# Designing a minibinder against a DUF4268 domain-containing protein

The target is a DUF4268 domain-containing protein from Bacillota, and the sequence used here may represent one domain of it.

Target sequence: MINLGTLKEIKDLREVWPHEARDFTPWLAKNISILGDEVCIDISIEETESSVGDFNVDIFATDADTGKKIIIENQLEETDHDHLGKLITYASGKSADLVILLVRKARPEHRAAIEWLNNHTDEGVGFILCEIKVFKIGNSEPAPKFEIIEQPNNWIKEMKKPSGTIERTVLPKIKDMLG

Starting binder, 68 residues: NEEEEEDEMLIAIYEFMIEYWEKELREIAEEPDPDSPQNRLVRRTYRRWLKDAREDLEKARARLAARQ

A model of the two together, with the target as the first chain:
């Protein structure tokens, strides 16, 4: 009989990554497959702290299968709406086909903005709002986990409802968006 | 109540997005090449989003006013 451990969340991400730019972003670039697996994309890093047009983004990447452009922006410290506006700007110039905002905790207003954008863009740009969490089991190494909060086609919103039909719907829509 | 709180949140985020896009459009007008193909695309995109967001803002404001 296998004894089961208890999952414990490390809520203060600074215990794992003391600084976003110095620690989290380099770690993410080296471990991008963890995010890629969650969003079902083979993500190929092109640059970190990249200039895309007149903009500076945390990570510029591509979908290795399709060549579509991906911008990833991290917002792990408490901030106002400026990062959301920045992501909107990056996508509007056709500098990206997918914009991923990584947050410590999704605020309702940021979720509402991402949902609105996904419902009002007709230029082939998709937006994903994703939380980063870290867990341990006992004295294990900390394990990061990405959780999609909002994406094109509203699959995360449907998962929060009592009756779940979500995973099948989400995967096809993400692939269609990027395809 | 929850409906008033939701409408208040939506108004705030719509106002933020609108102000952001209006600022960005002014900055495009000040660039060395404001009519580049990229800037024309951005301007068209922001104008469409502004139109839709202003409509949604007015709907949210009307819902809130009707409850008060």
């Amino acid at each position: 009989m296998i004894n089961l451990g208890t999952l414990k969340e490390i809520k203060d991400l600074r215990e794992v990554w003391p600084h976003e730019a110095r620690d989290f972003t380099p770690w993410l670039a080296k471990n991008i497959s963890i995010l890629g697996d969650e969003v079902c994309i083979d993500i190929s890093i092109e640059e970190t702290e990249s200039s895309v047009g007149d903009f500076n983004v945390d990570i510029f990447a591509t979908d290795a299968d399709t060549g579509k452009k991906i911008i990833i922006e991290n917002q792990l410290e408490e901030t106002d709406h400026d990062h959301l506006g920045k992501l909107i700007t990056y996508a509007s110039g056709k500098s990206a086909d997918l914009v991923i905002l990584l947050v410590r905790k999704a605020r309702p207003e940021h979720r509402a903005a991402i949902e609105w954008l996904n419902n009002h863009t007709d230029e082939g740009v998709g937006f994903i709002l994703c939380e980063i969490k870290v867990f341990k089991i006992g004295n294990s190494e900390p394990a990061p986990k990405f959780e999609i909060i909002e994406q094109p086609n509203n699959w995360i919103k449907e998962m929060k409802k009592p009756s779940g039909t979500i995973e099948r719907t989400v995967l096809p829509k993400i692939k269609d968006m990027l395809g | 109540n929850e409906e008033e709180e939701e409408d208040e949140m939506l108004i705030a985020i719509y106002e933020f997005m609108i102000e952001y896009w209006e600022k960005e459009l002014r900055e495009i007008a000040e660039e060395p090449d404001p009519d580049s193909p990229q800037n024309r695309l951005v301007r068209r995109t922001y104008r469409r989003w502004l139109k839709d967001a202003r409509e949604d803002l007015e709907k949210a404001r009307a819902r809130l006013a009707a409850r008060q």

The site is largely helical. It runs from the target's His81 through Ile88 and Ser92 to Lys94 in a loop, and from Pro108 through Trp116 and His120 to the loop residue Asp122. The binder addresses it with two helices.

All structures and binding outcomes here are predicted by a computer model, and none is measured. Each step introduces mutations into the parent, the best design up to that point, and is compared with it.

## 1. Ile13Val/Phe16Trp

Ile13Val/Phe16Trp outperforms the starting design in silico and becomes the parent. Both positions lie in the binder's first helix. Valine keeps isoleucine's packing on the target's Glu109 and Ala113 but gives up His81. Tryptophan still packs on His81, as phenylalanine did, and exchanges the target's Gly85 for Leu84. The smaller aliphatic residue may complement the larger ring, although the paired change leaves their contributions unresolved.

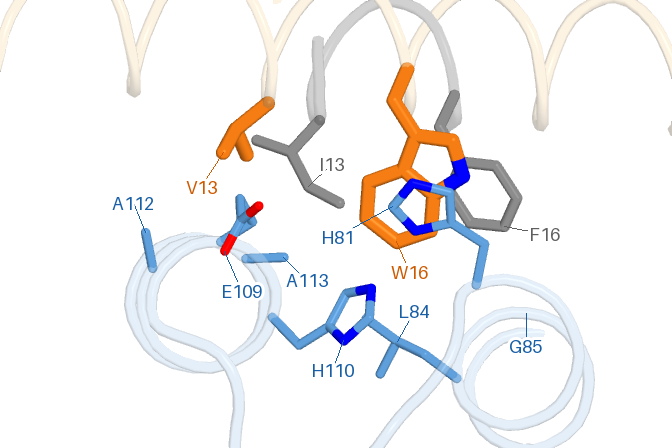
Binder mutations Ile13Val and Phe16Trp near the target's His81, Leu84, Glu109 and Ala113, with old side chains in gray, new ones in orange and target residues in blue. Throughout, dashed lines are the polar contacts of just the one model drawn; the text counts only contacts that most of the models share.

## 2. Tyr20His/Asp56Phe

With Tyr20His/Asp56Phe, computed binding goes down sharply. In the parent, the binder's Tyr20 packs on the target's Gly85 and Ile88 and hydrogen-bonds to Thr89 and the Gly85 backbone. Asp56, in the second helix, hydrogen-bonds to the target's Trp116. The variant cannot be placed reliably. Histidine offers less nonpolar surface and phenylalanine cannot replace aspartate's hydrogen bond, so either could be responsible.

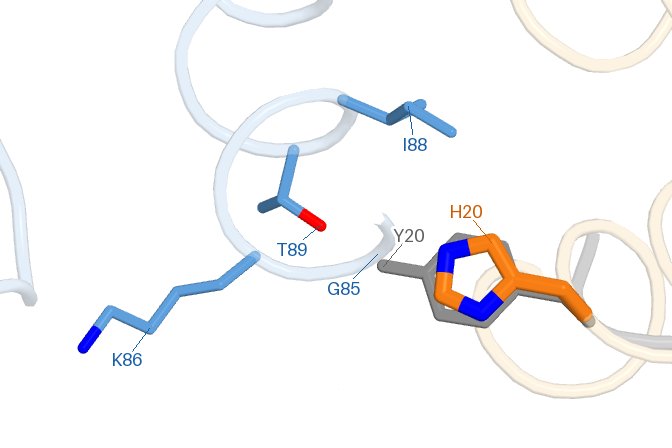
Binder Tyr20His, overlaid on the parent's pose, beside the target's Gly85, Ile88 and Thr89.

## 3. Val13Lys/Leu41Glu

The calculation strongly disfavors Val13Lys/Leu41Glu. The binder's Val13 had packed on the target's Glu109 and Ala113, and Leu41, in the second helix, on Lys94. Each new charge might seem to complement a target neighbor, yet no dependable complex emerges. These contacts may rely on the hydrocarbon portions of the target's side chains more than on their charged tips.

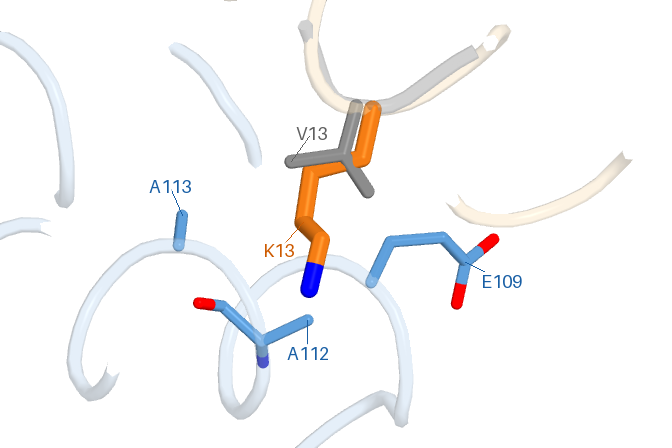
Binder Val13Lys, superimposed on the parent's pose, near the target's Glu109, Ala112 and Ala113.

## 4. Met9Asn/Val13Met

Met9Asn/Val13Met underperforms by a wide margin in silico. The binder's Met9, in the first helix, packs on the target's Pro108 and Glu109, whereas the shorter, polar asparagine only grazes Pro108. Methionine at position 13 keeps Ala113 but trades Glu109 for Ala112. Farther away, the binder's Gln38 loses its hydrogen bond to the target's Gly93 backbone. Reduced coverage of Pro108 and Glu109 plausibly loosens the interface.

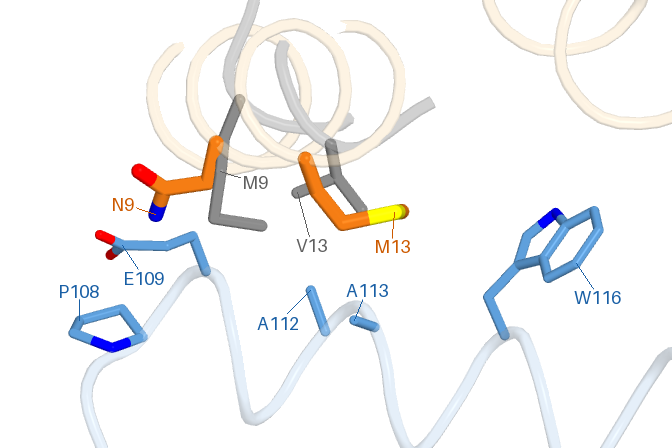
Binder Val13Met and Met9Asn with the target's Pro108, Glu109, Ala112 and Ala113.

## 5. Trp16Lys/Met17Tyr

Computed binding falls steeply for Trp16Lys/Met17Tyr. These first-helix neighbors serve different parts of the target: Trp16 packs on His81 and Leu84, and Met17 on Trp116. Lysine replaces a broad ring with a flexible, charged chain, while tyrosine puts a rigid ring where methionine could bend to fit. The variant's placement is too uncertain to show which matters more.

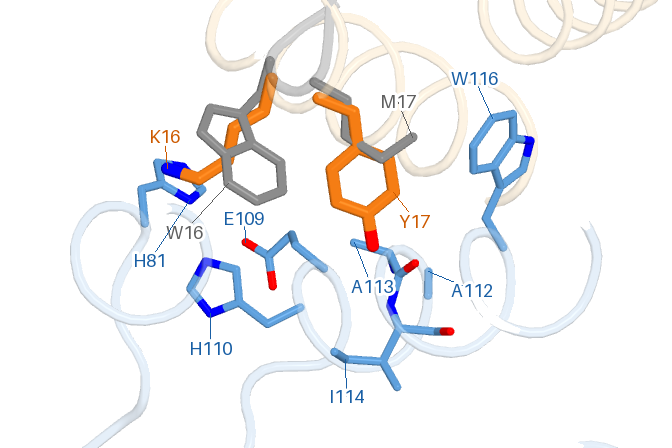
Binder Met17Tyr and Trp16Lys, laid over the parent's pose, near the target's His81, Ala113 and Trp116.

## 6. Glu24Lys/Tyr46Arg

Glu24Lys/Tyr46Arg is heavily disfavored by the calculation, which finds no convincing arrangement for the complex. The binder's Glu24, in the first helix, only brushes the target's Thr89. Tyr46, in the second, both packs on and hydrogen-bonds to the target's Ser92. Losing that ring seems the likelier cause, though the charge reversal at position 24 may contribute.

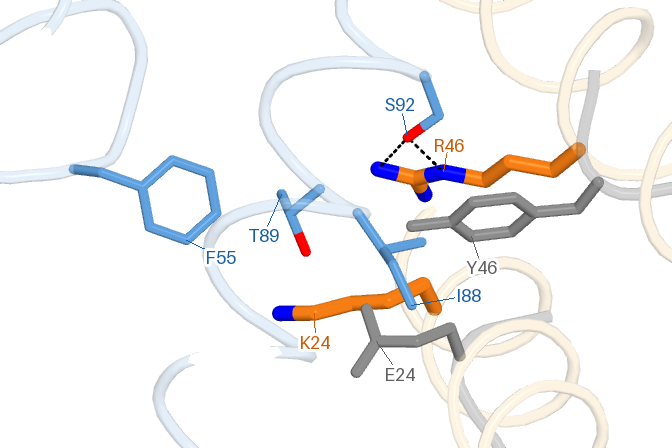
Binder Tyr46Arg and Glu24Lys with the target's Phe55, Ile88, Thr89 and Ser92.

## 7. Tyr46Val/Trp49Ile

The Tyr46Val/Trp49Ile variant greatly underperforms its parent in silico. Valine keeps no stable contact with the target. The binder's Trp49, also in the second helix, had packed on the target's Ser92, Trp116 and Leu117 and hydrogen-bonded to the His120 backbone, but isoleucine retains only Trp116. The binder shifts, and its Tyr20 and Gln38 lose their hydrogen bonds. Hydrophobicity alone appears insufficient without the reach of the aromatic rings.

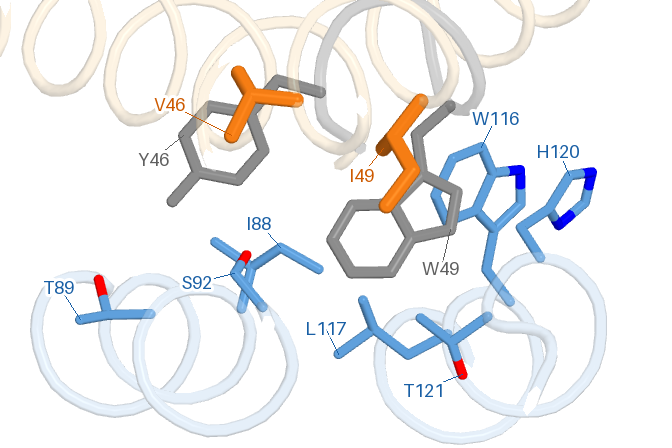
Binder Trp49Ile and Tyr46Val near the target's Ser92, Trp116, Leu117 and His120.

## 8. Tyr46Lys/Asp56Lys

Tyr46Lys/Asp56Lys brings a large drop in computed binding, and the binder's position becomes uncertain. The mutations remove both the ring against the target's Ser92 and the carboxylate that hydrogen-bonds to its Trp116. Lysine offers neither a flat packing face nor an acceptor for the indole NH, which may explain the result.

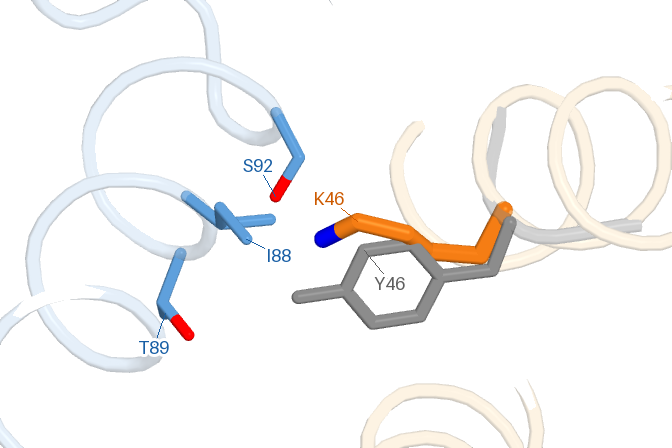
Binder Tyr46Lys, placed on the parent's pose, beside the target's Ile88, Thr89 and Ser92.

## 9. Arg48Asn/Trp49Glu

For Arg48Asn/Trp49Glu, the calculation is strongly unfavorable and yields no trustworthy pose. The binder's Arg48 forms a salt bridge with the target's Asp122 that neutral asparagine cannot preserve. Glutamate at position 49 would bring a charge to the nonpolar surface of the target's Trp116 and Leu117, probably at a high cost in desolvation, and cannot donate tryptophan's hydrogen bond.

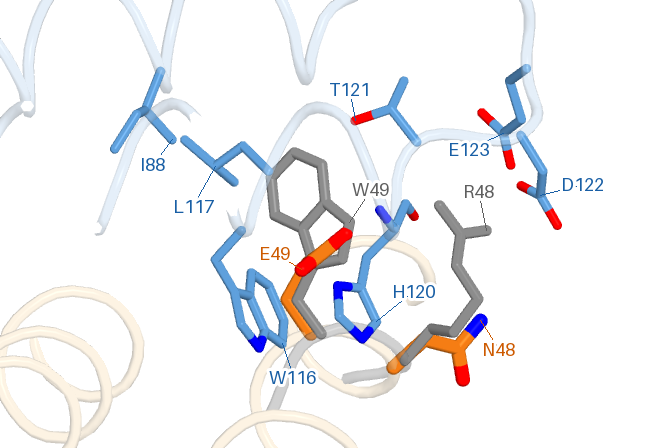
Binder Trp49Glu and Arg48Asn, overlaid on the parent's pose, near the target's Trp116, Leu117, His120 and Asp122.

## 10. Asp52Asn/Asp56His

Asp52Asn/Asp56His performs far below the parent in silico. On the binder's second helix, Asp52 lies against the target's Trp116 and His120, one turn from the Asp56 hydrogen bond to Trp116. Both replacements remain polar, yet the model cannot settle on a binding mode. The negative charge or the precise geometry of the carboxylates may therefore matter.

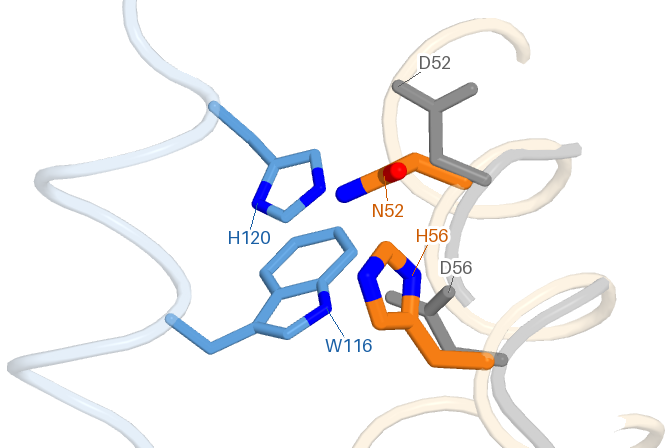
Binder Asp52Asn and Asp56His, superimposed on the parent's pose, beside the target's Trp116 and His120.

## 11. Met17Trp/Glu24Val

Computed binding goes down markedly with Met17Trp/Glu24Val. Tryptophan extends methionine's contact with the target's Trp116 to Ile88, Ala113 and Leu117, while valine loses glutamate's marginal contact with Thr89. The binder's Asp56 gains a hydrogen bond to the target's His120, but Tyr20 loses its bonds to Gly85 and Thr89. A bulky ring at position 17 may disturb how the helix sits, consistent with step 5. Additional contacts need not mean a better fit.

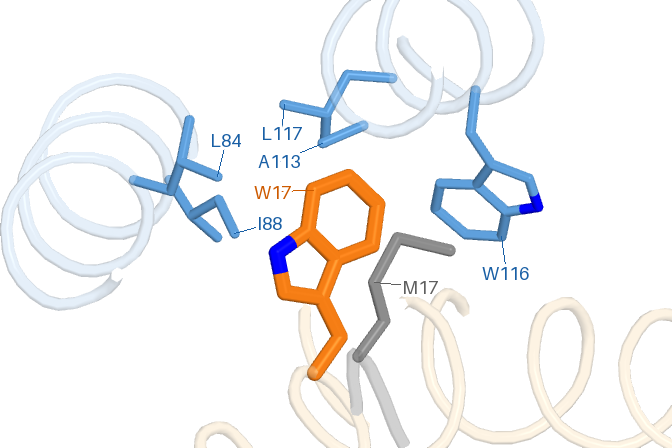
Binder Met17Trp among the target's Leu84, Ile88, Ala113, Trp116 and Leu117.

## 12. Arg48Asn/Ala53Phe

The calculation places Arg48Asn/Ala53Phe far behind the parent, without a credible bound structure. The salt bridge to the target's Asp122 is again removed. The binder's Ala53, in the second helix, packs against the target's Trp116, where a phenyl ring may have no room. Either loss of charge pairing or crowding could account for the decline.

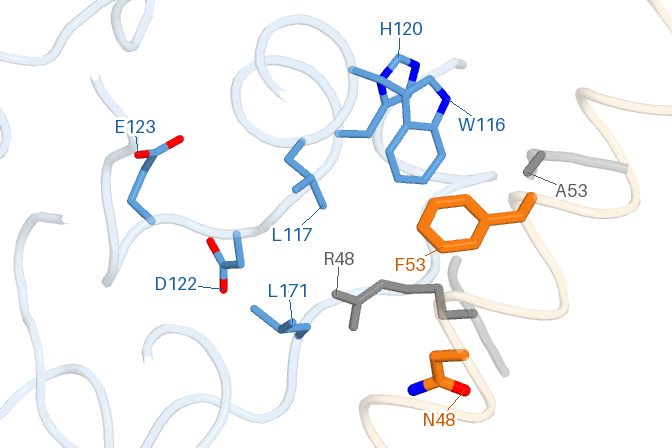
Binder Arg48Asn and Ala53Phe, laid over the parent's pose, near the target's Trp116, His120 and Asp122.

## 13. Tyr20Phe/Glu55Arg

Tyr20Phe/Glu55Arg is favored by the calculation and is carried forward as the parent. Phenylalanine preserves the packing on the target's Gly85 and Ile88 while giving up tyrosine's hydrogen bonds. Those bonds are thus dispensable here, suggesting that the ring is what position 20 chiefly supplies. In the binder's second helix, Arg55 lightly contacts the target's His120, where glutamate had no lasting contact. The contacts do not clearly explain the gain.

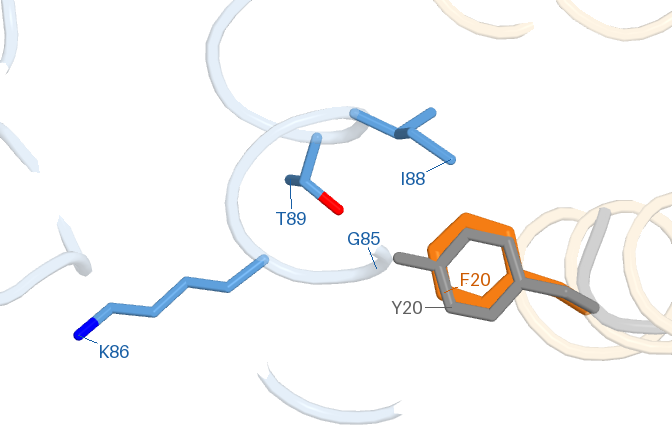
Binder Tyr20Phe beside the target's Gly85, Lys86, Ile88 and Thr89.

## 14. Trp21Phe/Thr45Asn

Computed binding goes up with Trp21Phe/Thr45Asn, which becomes the new parent. In the binder's first helix, phenylalanine keeps tryptophan's packing on the target's Ile88 and Trp116 but relinquishes Leu117. In the second, asparagine replaces threonine's packing on the target's Ser92 with a hydrogen bond to its backbone. The binder's Tyr46 also gains contact with Ile88. The smaller ring may allow closer seating, the amide may add an anchor, or both.

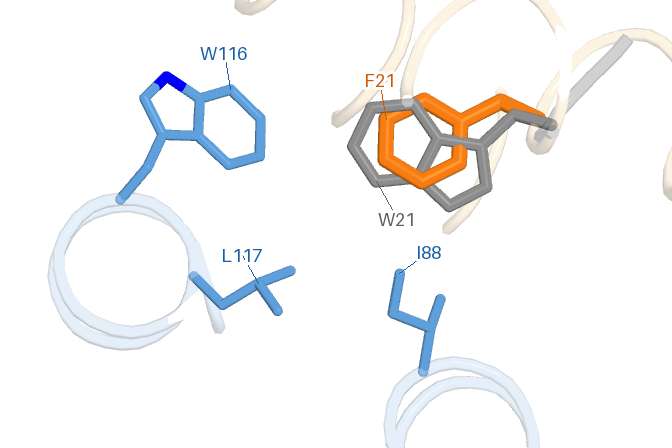
Binder Trp21Phe with the target's Ile88, Trp116 and Leu117.

## 15. Val13Asn/Leu41Thr

Val13Asn/Leu41Thr underperforms in silico. Asparagine still packs on the target's Glu109 and hydrogen-bonds to its backbone, but loses Ala113. Threonine gives up leucine's packing on the target's Gly93 and Lys94 and only skims Ser92. The binder's Trp16 gains a hydrogen bond to the target's His81. The new polar interactions apparently fail to repay the lost nonpolar packing.

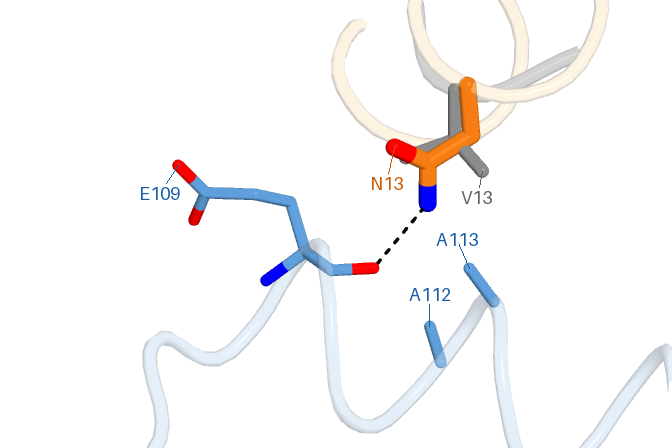
Binder Val13Asn near the target's Glu109, Ala112 and Ala113.

## 16. Met9Phe/Asp52Lys

Met9Phe/Asp52Lys is disfavored by the calculation. Phenylalanine retains methionine's contacts with the target's Pro108 and Glu109 and adds Ala112. Lysine keeps aspartate's packing on the target's Trp116 and His120 and forms a salt bridge with Asp122. Among other gains, the binder's Arg48 pairs with the target's Glu123. These contacts do not explain the decline, although step 10 also removed Asp52 and fared poorly.

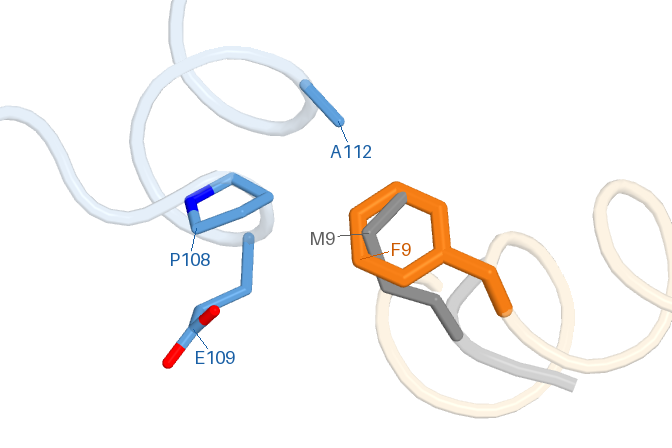
Binder Met9Phe with the target's Pro108, Glu109 and Ala112.

## 17. Glu24Met/Tyr46Phe

Glu24Met/Tyr46Phe leaves computed binding essentially unchanged, and the parent is retained. Methionine exchanges a glancing contact with the target's Thr89 for packing on Ile174 and Met177, near its C-terminus. Phenylalanine keeps tyrosine's packing on the target's Ile88 and Ser92 without the hydrogen bond, and the binder's Asn45 gains packing on Ser92. Alongside steps 6 to 8, this suggests that the ring at position 46 matters more than its hydroxyl, although Met24 could mask a loss.

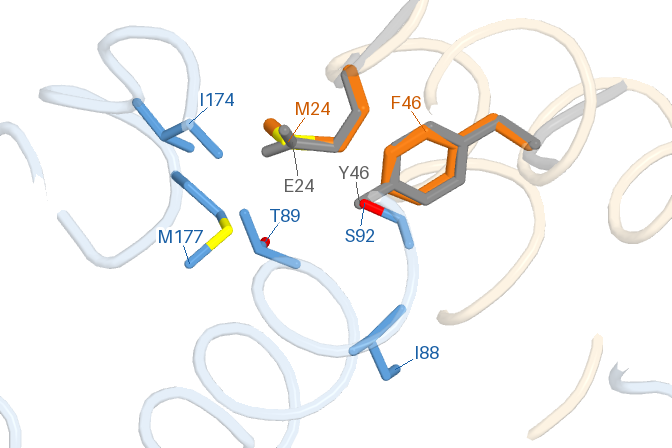
Binder Tyr46Phe and Glu24Met, with the parent laid onto the new pose, near the target's Ile88, Ser92, Ile174 and Met177.

## The resulting design and what the target favors

The best design overall is that of step 14, carrying Ile13Val/Phe16Trp/Tyr20Phe/Trp21Phe/Thr45Asn/Glu55Arg. It far outperforms the start in silico, and its interface is predicted with confidence.

Final binder sequence: NEEEEEDEMLIAVYEWMIEFFEKELREIAEEPDPDSPQNRLVRRNYRRWLKDARRDLEKARARLAARQ

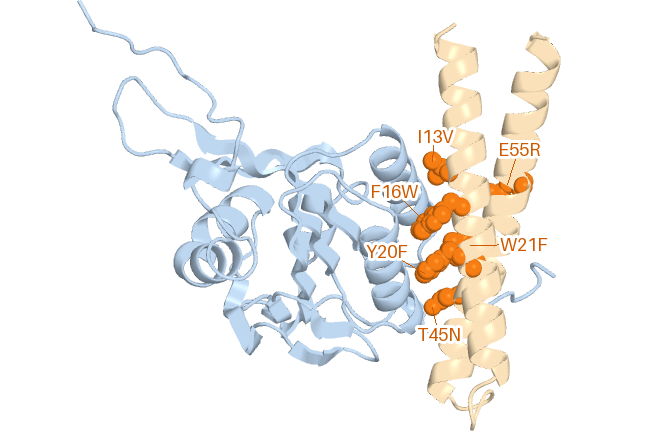
The final complex, with the target in pale blue, the binder in pale orange and side chains that differ from the start as orange spheres.

Because every step changes two residues, preferences at single positions remain inferences. The predictions favor an aromatic core over the target's Ile88, Ser92 and Trp116, formed by the binder's Phe20, Phe21, Tyr46 and Trp49, with phenylalanine apparently tolerated at 46. The binder's Trp16 extends this surface to the target's His81 and Leu84. Around it, they favor nonpolar binder residues of modest size: methionine at 9 and 17, valine at 13, leucine at 41 and alanine at 53.

The favored polar contacts join the binder's Asp56 to the target's Trp116, and its Gln38, Asn45 and Trp49 to the target's backbone at Gly93, Ser92 and His120. Binder Asp52 and Arg48 are also best retained, although the latter's salt bridge is not a steady feature of the final model. The predictions argue against charged or small replacements for the core rings, polar residues at 9, 13 and 41, bulky rings at 17 and 53, and added hydrogen bonds that come at the expense of nonpolar packing.